Minibinder recognition of a Magnetospirillum GAF domain

The target is a GAF domain-containing protein from Magnetospirillum, and the sequence used may be one domain of it. Its site spans a sheet, neighbouring helices and several loops.

Target sequence: MTWLLEAALAQAQRLTGDVTLCRVSMAVYDSGTSMVAAFAQVGEPHDILDRYQWDLRDTPLLAAAARDGQARTIGDLRDYSDPDADYLGALRGAGYLSALTVPMVRGHQISGFVFFHARAAFFFTPDVVTRLTAFIADMPRFLMRELERDL

Starting binder, 91 residues: MSREKFKKVLVKAYLIVLADSDVDLDELLDSLREAKSEIRGRIDDADRRDDRRRDDRADRAFFAFLLRVARLIIRLVERLRAQRDRDRRRR

This is the structural model for those sequences.
Amino acid sequence: MTWLLEAALAQAQRLTGDVTLCRVSMAVYDSGTSMVAAFAQVGEPHDILDRYQWDLRDTPLLAAAARDGQARTIGDLRDYSDPDADYLGALRGAGYLSALTVPMVRGHQISGFVFFHARAAFFFTPDVVTRLTAFIADMPRFLMRELERDL
Amino acid sequence: MSREKFKKVLVKAYLIVLADSDVDLDELLDSLREAKSEIRGRIDDADRRDDRRRDDRADRAFFAFLLRVARLIIRLVERLRAQRDRDRRRR
């Protein structure tokens, strides 16, 4: 009965060797409406950070990731001062201090994002991101295999 | 259907889109539309009960959010289906 994102978190922790990376979440993106919905997560607190919806245009970092398909990092969430980004405020309030944002690309279109969060600032160094690279590239297939096991 | 089962249906459909799995998209859409209908039913049930109870208000808010997610995922699957249909016509 392992939640799929628990498996993704455990794999990311094994690859980095560090449980300071302690949250994985998933957001769907609809380019027709520009809406993003963060609807699934693993990490503390369990039930507060998986109900956020916003317009992608209100989050320039995510919008940039959507345009070029490249992962982005936030070194310190406390330095990110978008006053209308309720989601980032909720993440800071829960004690998350750094992020890795991975756009989920199918063809030339972004269908959403996977987020990794850590309770230390500047956790997602180039070395850490390098350790995660193959896993990130294969993440949809990894998660589909975990679905097949969770009969 | 439990809250976790609704989330699992939505996560599975989203992963099929992300992985570009070769599953039958018409069957997937039928499953998604059924889940959407059940989510709406849970909202309606909460609206019919005595709505001053905290548990009923929390259920409504949760299912209202899931309804929005279901709509987004349905649109993604519909776009994938349309793209596959266009790709077949070009070959």
């Amino acid at each position: 009965m392992t939640w799929l994102l628990e498996a993704a978190l455990a794999q990311a922790q094994r690859l980095t060797g560090d449980v300071t990376l302690c949250r994985v979440s998933m957001a769907v993106y609809d380019s027709g409406t520009s809406m993003v919905a963060a609807f699934a997560q693993v990490g503390e607190p369990h039930d507060i950070l998986d109900r956020y919806q916003w317009d992608l245009r209100d989050t320039p970092l995510l919008a940039a990731a959507a345009r070029d398909g490249q992962a982005r990092t936030i070194g310190d969430l406390r330095d990110y001062s978008d006053p209308d980004a309720d989601y980032l405020g909720a993440l800071r309030g829960a004690g998350y201090l750094s992020a890795l944002t991975v756009p989920m690309v199918r063809g030339h279109q972004i269908s959403g994002f996977v987020f990794f969060h850590a309770r230390a600032a500047f956790f997602f160094t180039p070395d850490v991101v390098t350790r995660l690279t193959a896993f990130i590239a294969d993440m949809p297939r990894f998660l589909m295999r975990e679905l097949e096991r969770d009969l | 259907m439990s809250r976790e089962k609704f989330k699992k249906v939505l996560v599975k459909a989203y992963l099929i889109v992300l992985a570009d799995s070769d599953v039958d998209l018409d069957e997937l859409l039928d499953s998604l539309r059924e889940a959407k209908s059940e989510i709406r039913g849970r909202i309606d049930d909460a609206d019919r009960r005595d709505d001053r109870r905290r548990d009923d208000r929390a259920d409504r808010a949760f299912f209202a959010f899931l309804l929005r997610v279901a709509r987004l995922i349905i649109r993604l699957v519909e776009r994938l289906r349309a793209q596959r249909d266009r790709d077949r016509r070009r070959r």

The binder meets the site with its first and third helices. All structures and outcomes here are computed, with effects on binding predicted from modelled interfaces rather than measured. Each round edits the incumbent, the best binder so far, and is judged against it.

The first round makes F62R in the third helix, where Phe62 only grazes the target's Arg51. The variant ranks better and becomes the incumbent. Arg62 now lies close to Arg51, a pairing of like charges that would ordinarily repel, so the contacts do not explain the gain.

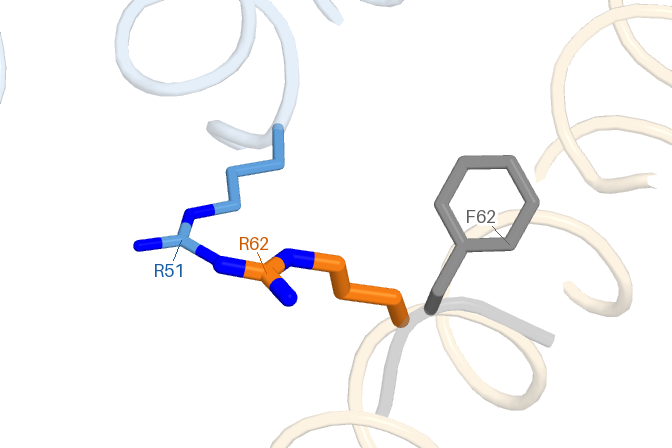
F62R beside target Arg51, with the old side chain gray, the new one orange and target residues blue. Here and below, any dashes link polar atoms that lie close in one sampled model; the text counts only contacts that most of the models share.

Round two combines V17I/R71E. Val17, in the first helix, brushes the target's Arg106, while Arg71, in the third, has no lasting partner. The ranking hardly moves, and neither edit is kept. Ile17 forms a backbone hydrogen bond to Arg106, which needs no particular side chain, and Glu71 stays out of contact.

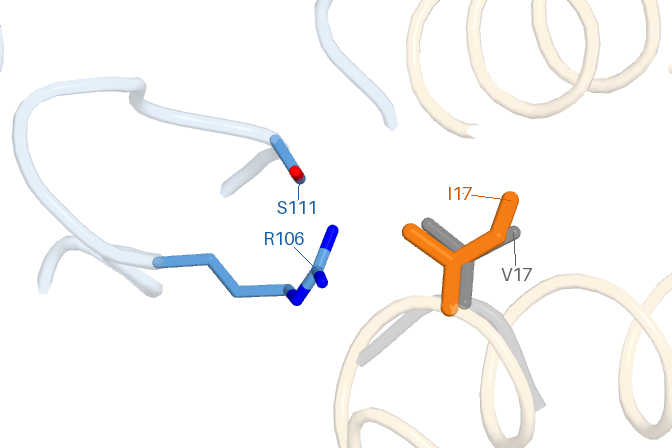
V17I with target Arg106 and Ser111.

In round three, L15N/L72N replaces a leucine on each contacting helix. Leu15 rests on the target's Leu143 and Met144, and Leu72 on its Val28 and Asp30. By the model, this variant is far less likely to bind. No reliable pose emerges. Polar amides probably suit these largely greasy surfaces poorly, though the two edits cannot be separated.

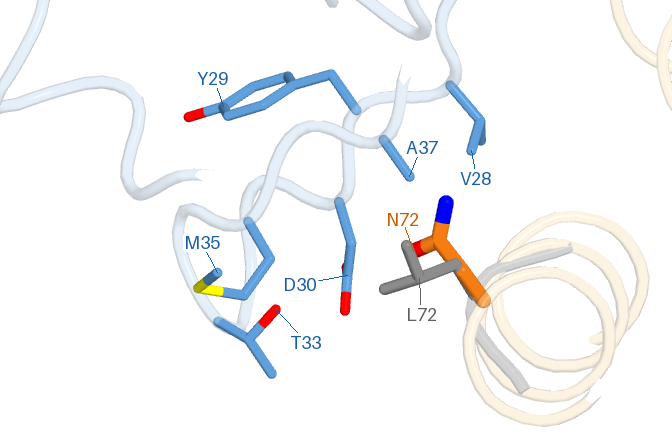
L72N laid onto the incumbent's pose, near target Val28, Asp30, Met35 and Ala37.

Round four, L15Y/R79L, alters the same Leu15 along with Arg79, which forms a salt bridge from the third helix to the target's Asp30. The result ranks far worse. Tyr15 lies against a different patch, the target's Leu4, Met26 and Met139, and binder Leu18 loses target Pro140. Leu79 finds no stable partner. An oversized ring, the missing salt bridge or both could be responsible.

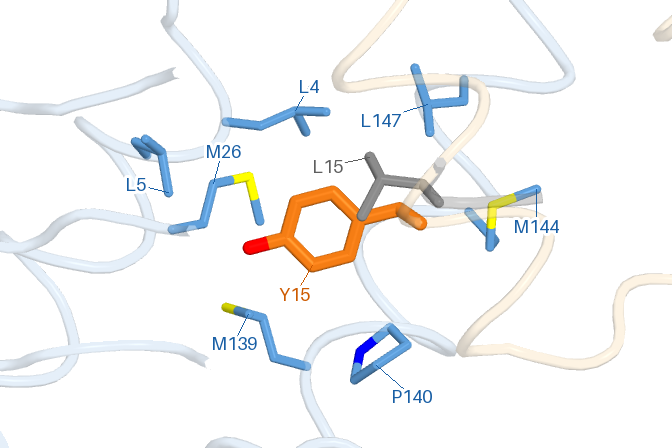
L15Y among target Leu4, Met26, Met139 and Met144.

Next comes D20W/L76Y. Asp20, in the loop after the first helix, makes a salt bridge with the target's Arg106, and Leu76, in the third helix, covers its Val28 and Ser111. The pair ranks far below the incumbent. Trp20 has only a backbone hydrogen bond to Arg106, and Tyr76 keeps Ser111 but leaves Val28. The aromatics seem poor substitutes for a charge pair and a fitted leucine, although neither is tested alone.

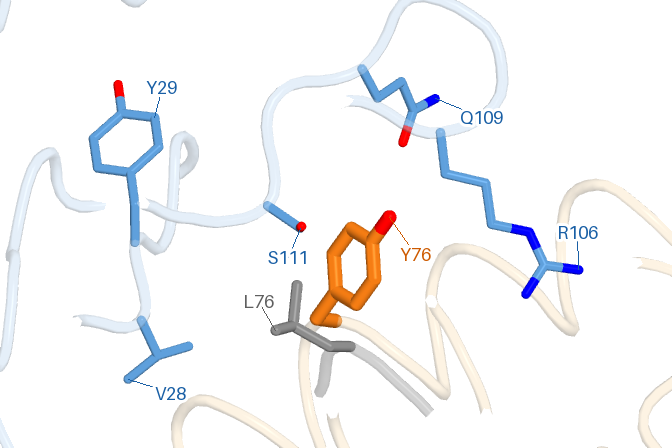
L76Y with target Val28, Arg106 and Ser111.

Round six tries I16M, where Ile16 of the first helix leans on the target's Met144. The model finds binding about as likely as before, and the incumbent stays. Met16 touches the same residue, suggesting that either nonpolar side chain serves.

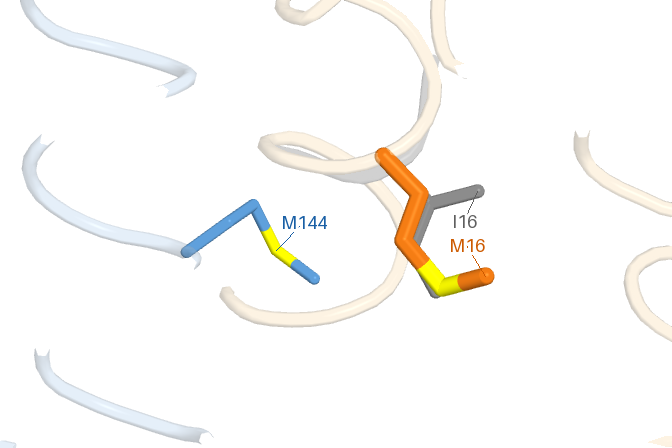
I16M against target Met144.

Round seven makes Y14I in the first helix. Tyr14 nestles among the target's Met26, Ala27, Val28, Phe39 and Ser111 and hydrogen-bonds to the backbone of Ala27 and Ser111. Binding becomes far less likely, by the model. Ile14 retains only Val28 and Phe39 and has no hydroxyl to bond with, while binder Ile16 loses target Met144 and binder Phe65 loses target Phe39. This single edit suggests that hydrophobicity is not enough: the pocket appears to need a long ring with a polar tip.

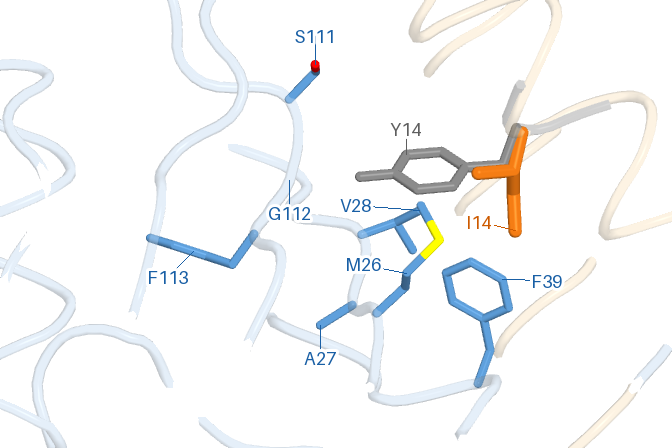
Y14I amid target Met26, Ala27, Val28, Phe39 and Ser111.

In round eight, L18V/V69I shortens one side chain and lengthens another. Leu18, in the first helix, contacts the target's Met104 and Pro140, and Val69, in the third, contacts its Phe39. The variant ranks worse. Val18 keeps its partners and Ile69 adds Ala37, but binder Tyr14 loses target Phe39 and binder Leu76 loses target Val28 and Ser111. The changed shapes may unsettle how neighbouring side chains sit.

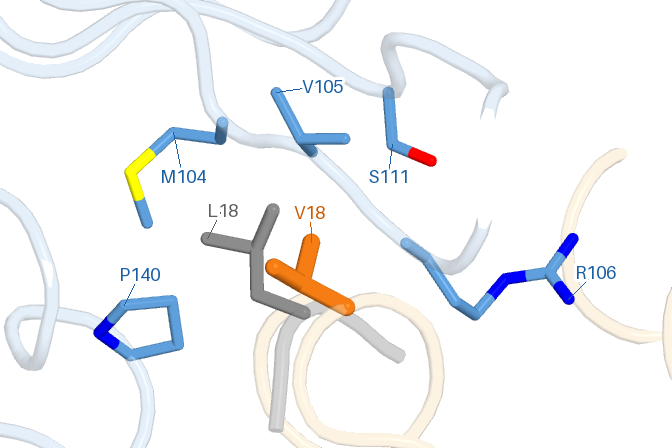
L18V near target Met104 and Pro140.

Round nine, Y14S/L76N, replaces the tyrosine in the sheet pocket and the leucine over the target's Val28 and Ser111. The model rates this design less likely to bind. Ser14 scarcely reaches Met26 and Phe39, while Asn76 gains a hydrogen bond to the backbone of the target's Tyr29. Serine has a hydroxyl but is presumably too short to place it as tyrosine does. The contacts leave it unclear why the drop is milder than with Y14I.

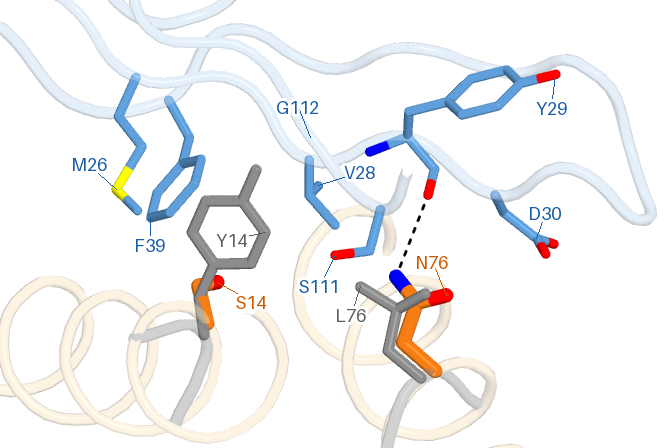
Y14S/L76N with target Met26, Val28, Tyr29, Phe39 and Ser111.

Round ten pairs Y14G/R68Y, changing the pocket tyrosine and Arg68, which hydrogen-bonds from the third helix to the target's Gln53. The ranking falls steeply. The pose shifts, with Gly14 only skimming Val28 and Phe39, Tyr68 lying against Gln53 without the bond, and binder Phe65 leaving target Ala37 and Phe39. An emptied pocket is a likely cause, though R68Y may contribute.

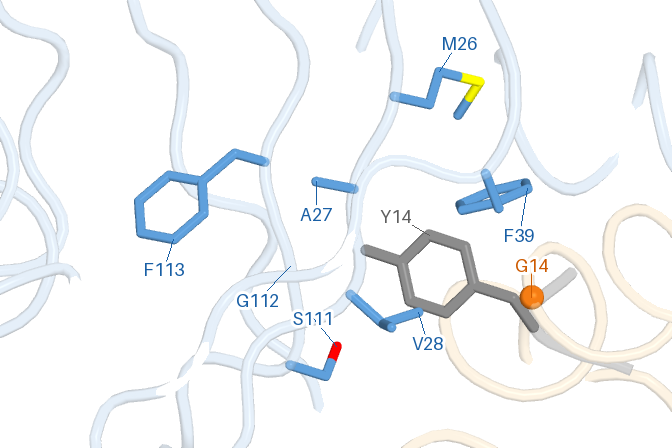
Y14G with target Met26, Val28, Phe39 and Ser111.

Round eleven makes R3D/L72M. Arg3, early in the first helix, has no persistent contact in the incumbent, and Leu72 sits on the target's Val28 and Asp30. This design is more likely to bind, by the model, and both edits enter the incumbent. Met72 keeps those partners and extends to Tyr29, Met35 and Ala37, while Asp3 lightly touches the target's Arg51. Binder Leu15 also gains target Pro140, and binder Arg79 hydrogen-bonds to target Ser31. Flexible methionine may cover the sheet more fully, and an acid may suit the vicinity of Arg51, but the credit cannot be divided.

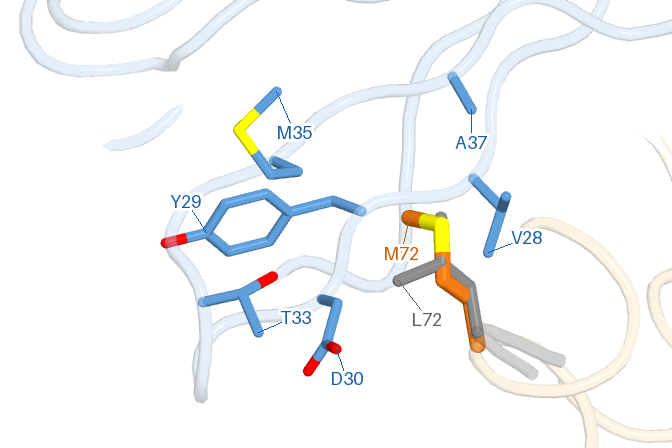
L72M with target Val28, Tyr29, Asp30, Met35 and Ala37.

In round twelve, L80A trims a third-helix leucine that has no consistent contact in the incumbent. The ranking is essentially unchanged, and Leu80 stays. Ala80 just brushes the target's Arg106, so this position probably contributes little.

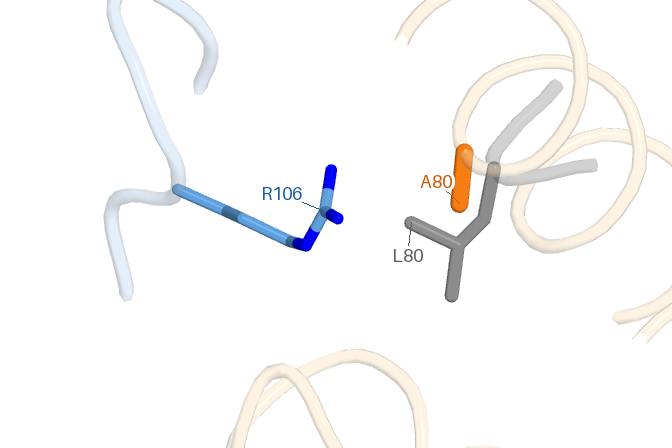
L80A near target Arg106.

Round thirteen combines Y14I/V69M, altering the pocket tyrosine and the valine on the target's Phe39. It ranks far worse. Ile14 again holds only Val28 and Phe39, Met69 trades Phe39 for Ala37, and binder Phe65 loses both of those target residues. The result echoes Y14I alone, so the missing tyrosine may suffice to explain it.

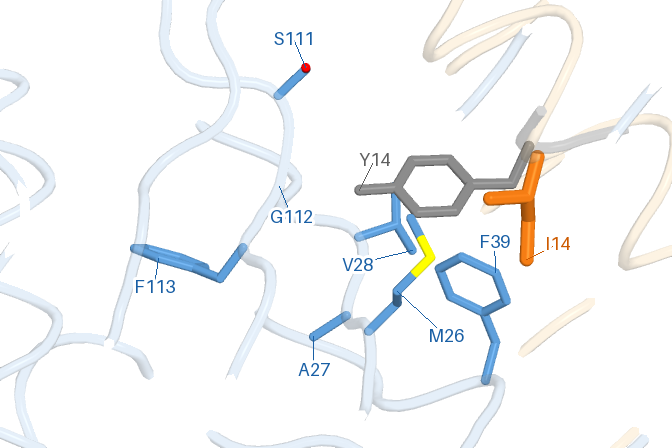
Y14I with target Ala27, Val28, Phe39 and Ser111.

Round fourteen tests K8R, where Lys8 of the first helix lies against the target's Met1. The variant ranks level with the incumbent and is set aside. Arg8 preserves both the contact and the positive charge, which plausibly accounts for the tie.

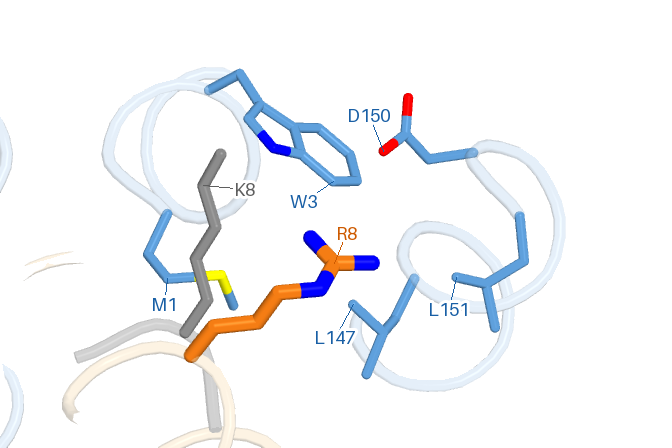
K8R with target Met1, Trp3 and Asp150.

In round fifteen, E34D changes a second-helix glutamate that makes no regular contact with the target. The predicted chance of binding is much the same, and the edit is dropped. Asp34 likewise stays clear of the interface.

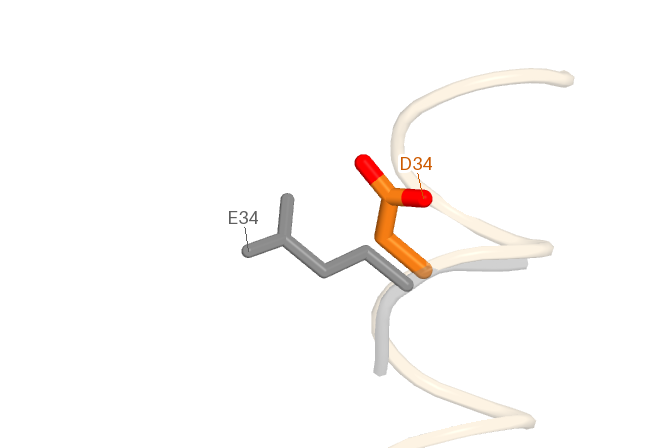
E34D, with no target residue close enough to be drawn.

Round sixteen makes A19R in the first helix, where Ala19 fits against the target's Pro140 and Arg141. The design ranks worse. Arg19 keeps these contacts and also reaches Met144, but it probably brings unwelcome bulk and positive charge beside Arg141.

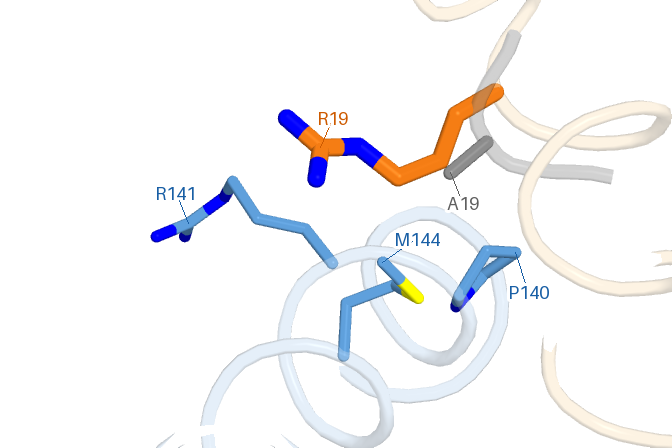
A19R with target Pro140, Arg141 and Met144.

Round seventeen tries K12M, where Lys12 of the first helix rests on the target's Leu147. The two designs rank about equally, and the incumbent stands. Met12 also lies on Leu147, suggesting that the contact depends on a long nonpolar stretch rather than on charge.

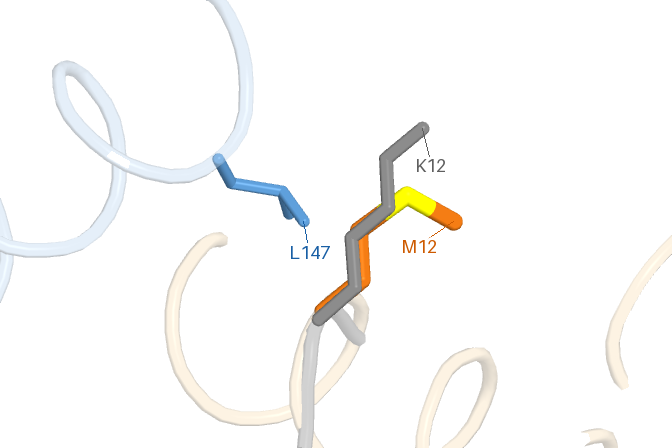
K12M against target Leu147.

The best design overall carries R3D/F62R/L72M. It ranks far better than the start, and its predicted interface is confident.

Final binder: MSDEKFKKVLVKAYLIVLADSDVDLDELLDSLREAKSEIRGRIDDADRRDDRRRDDRADRARFAFLLRVARMIIRLVERLRAQRDRDRRRR

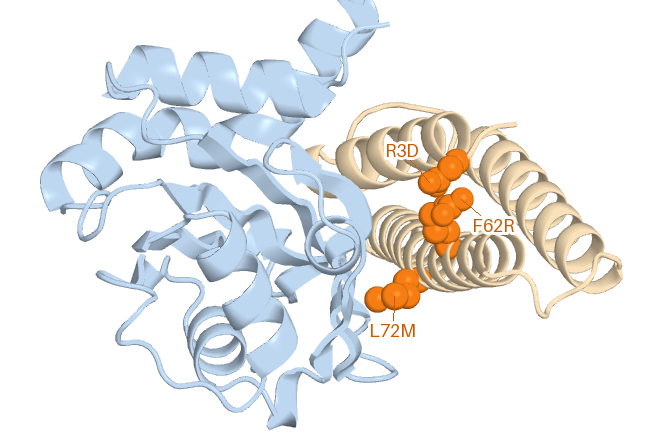
The final complex, with the target pale blue, the binder pale orange and the side chains changed by R3D/F62R/L72M as orange spheres.

Above all, the predictions favor tyrosine at binder position 14, filling the sheet pocket and hydrogen-bonding to the backbone of the target's Ala27 and Ser111. Every variant without it ranks worse. Around it they favor a nonpolar face, with binder Leu15 and Leu18 toward the target's Pro140, Leu143, Met144 and Met104, and binder Phe65, Val69, Met72 and Leu76 across the sheet around target Phe39 and Val28. Support for these particular side chains is less direct, coming from paired edits or, for Phe65, from contacts alone.

At the rim, the preferred design keeps binder Asp20 against target Arg106, Arg68 against Gln53, and Arg75 and Arg79 against Asp30. Near the target's Arg51 it has Asp3 and, for unexplained reasons, Arg62. Binder positions 8, 12, 16, 17, 34, 71 and 80 tolerate the changes tried. The predictions argue against arginine in place of the small Ala19 and, more tentatively, against asparagine or tyrosine in place of the interface leucines.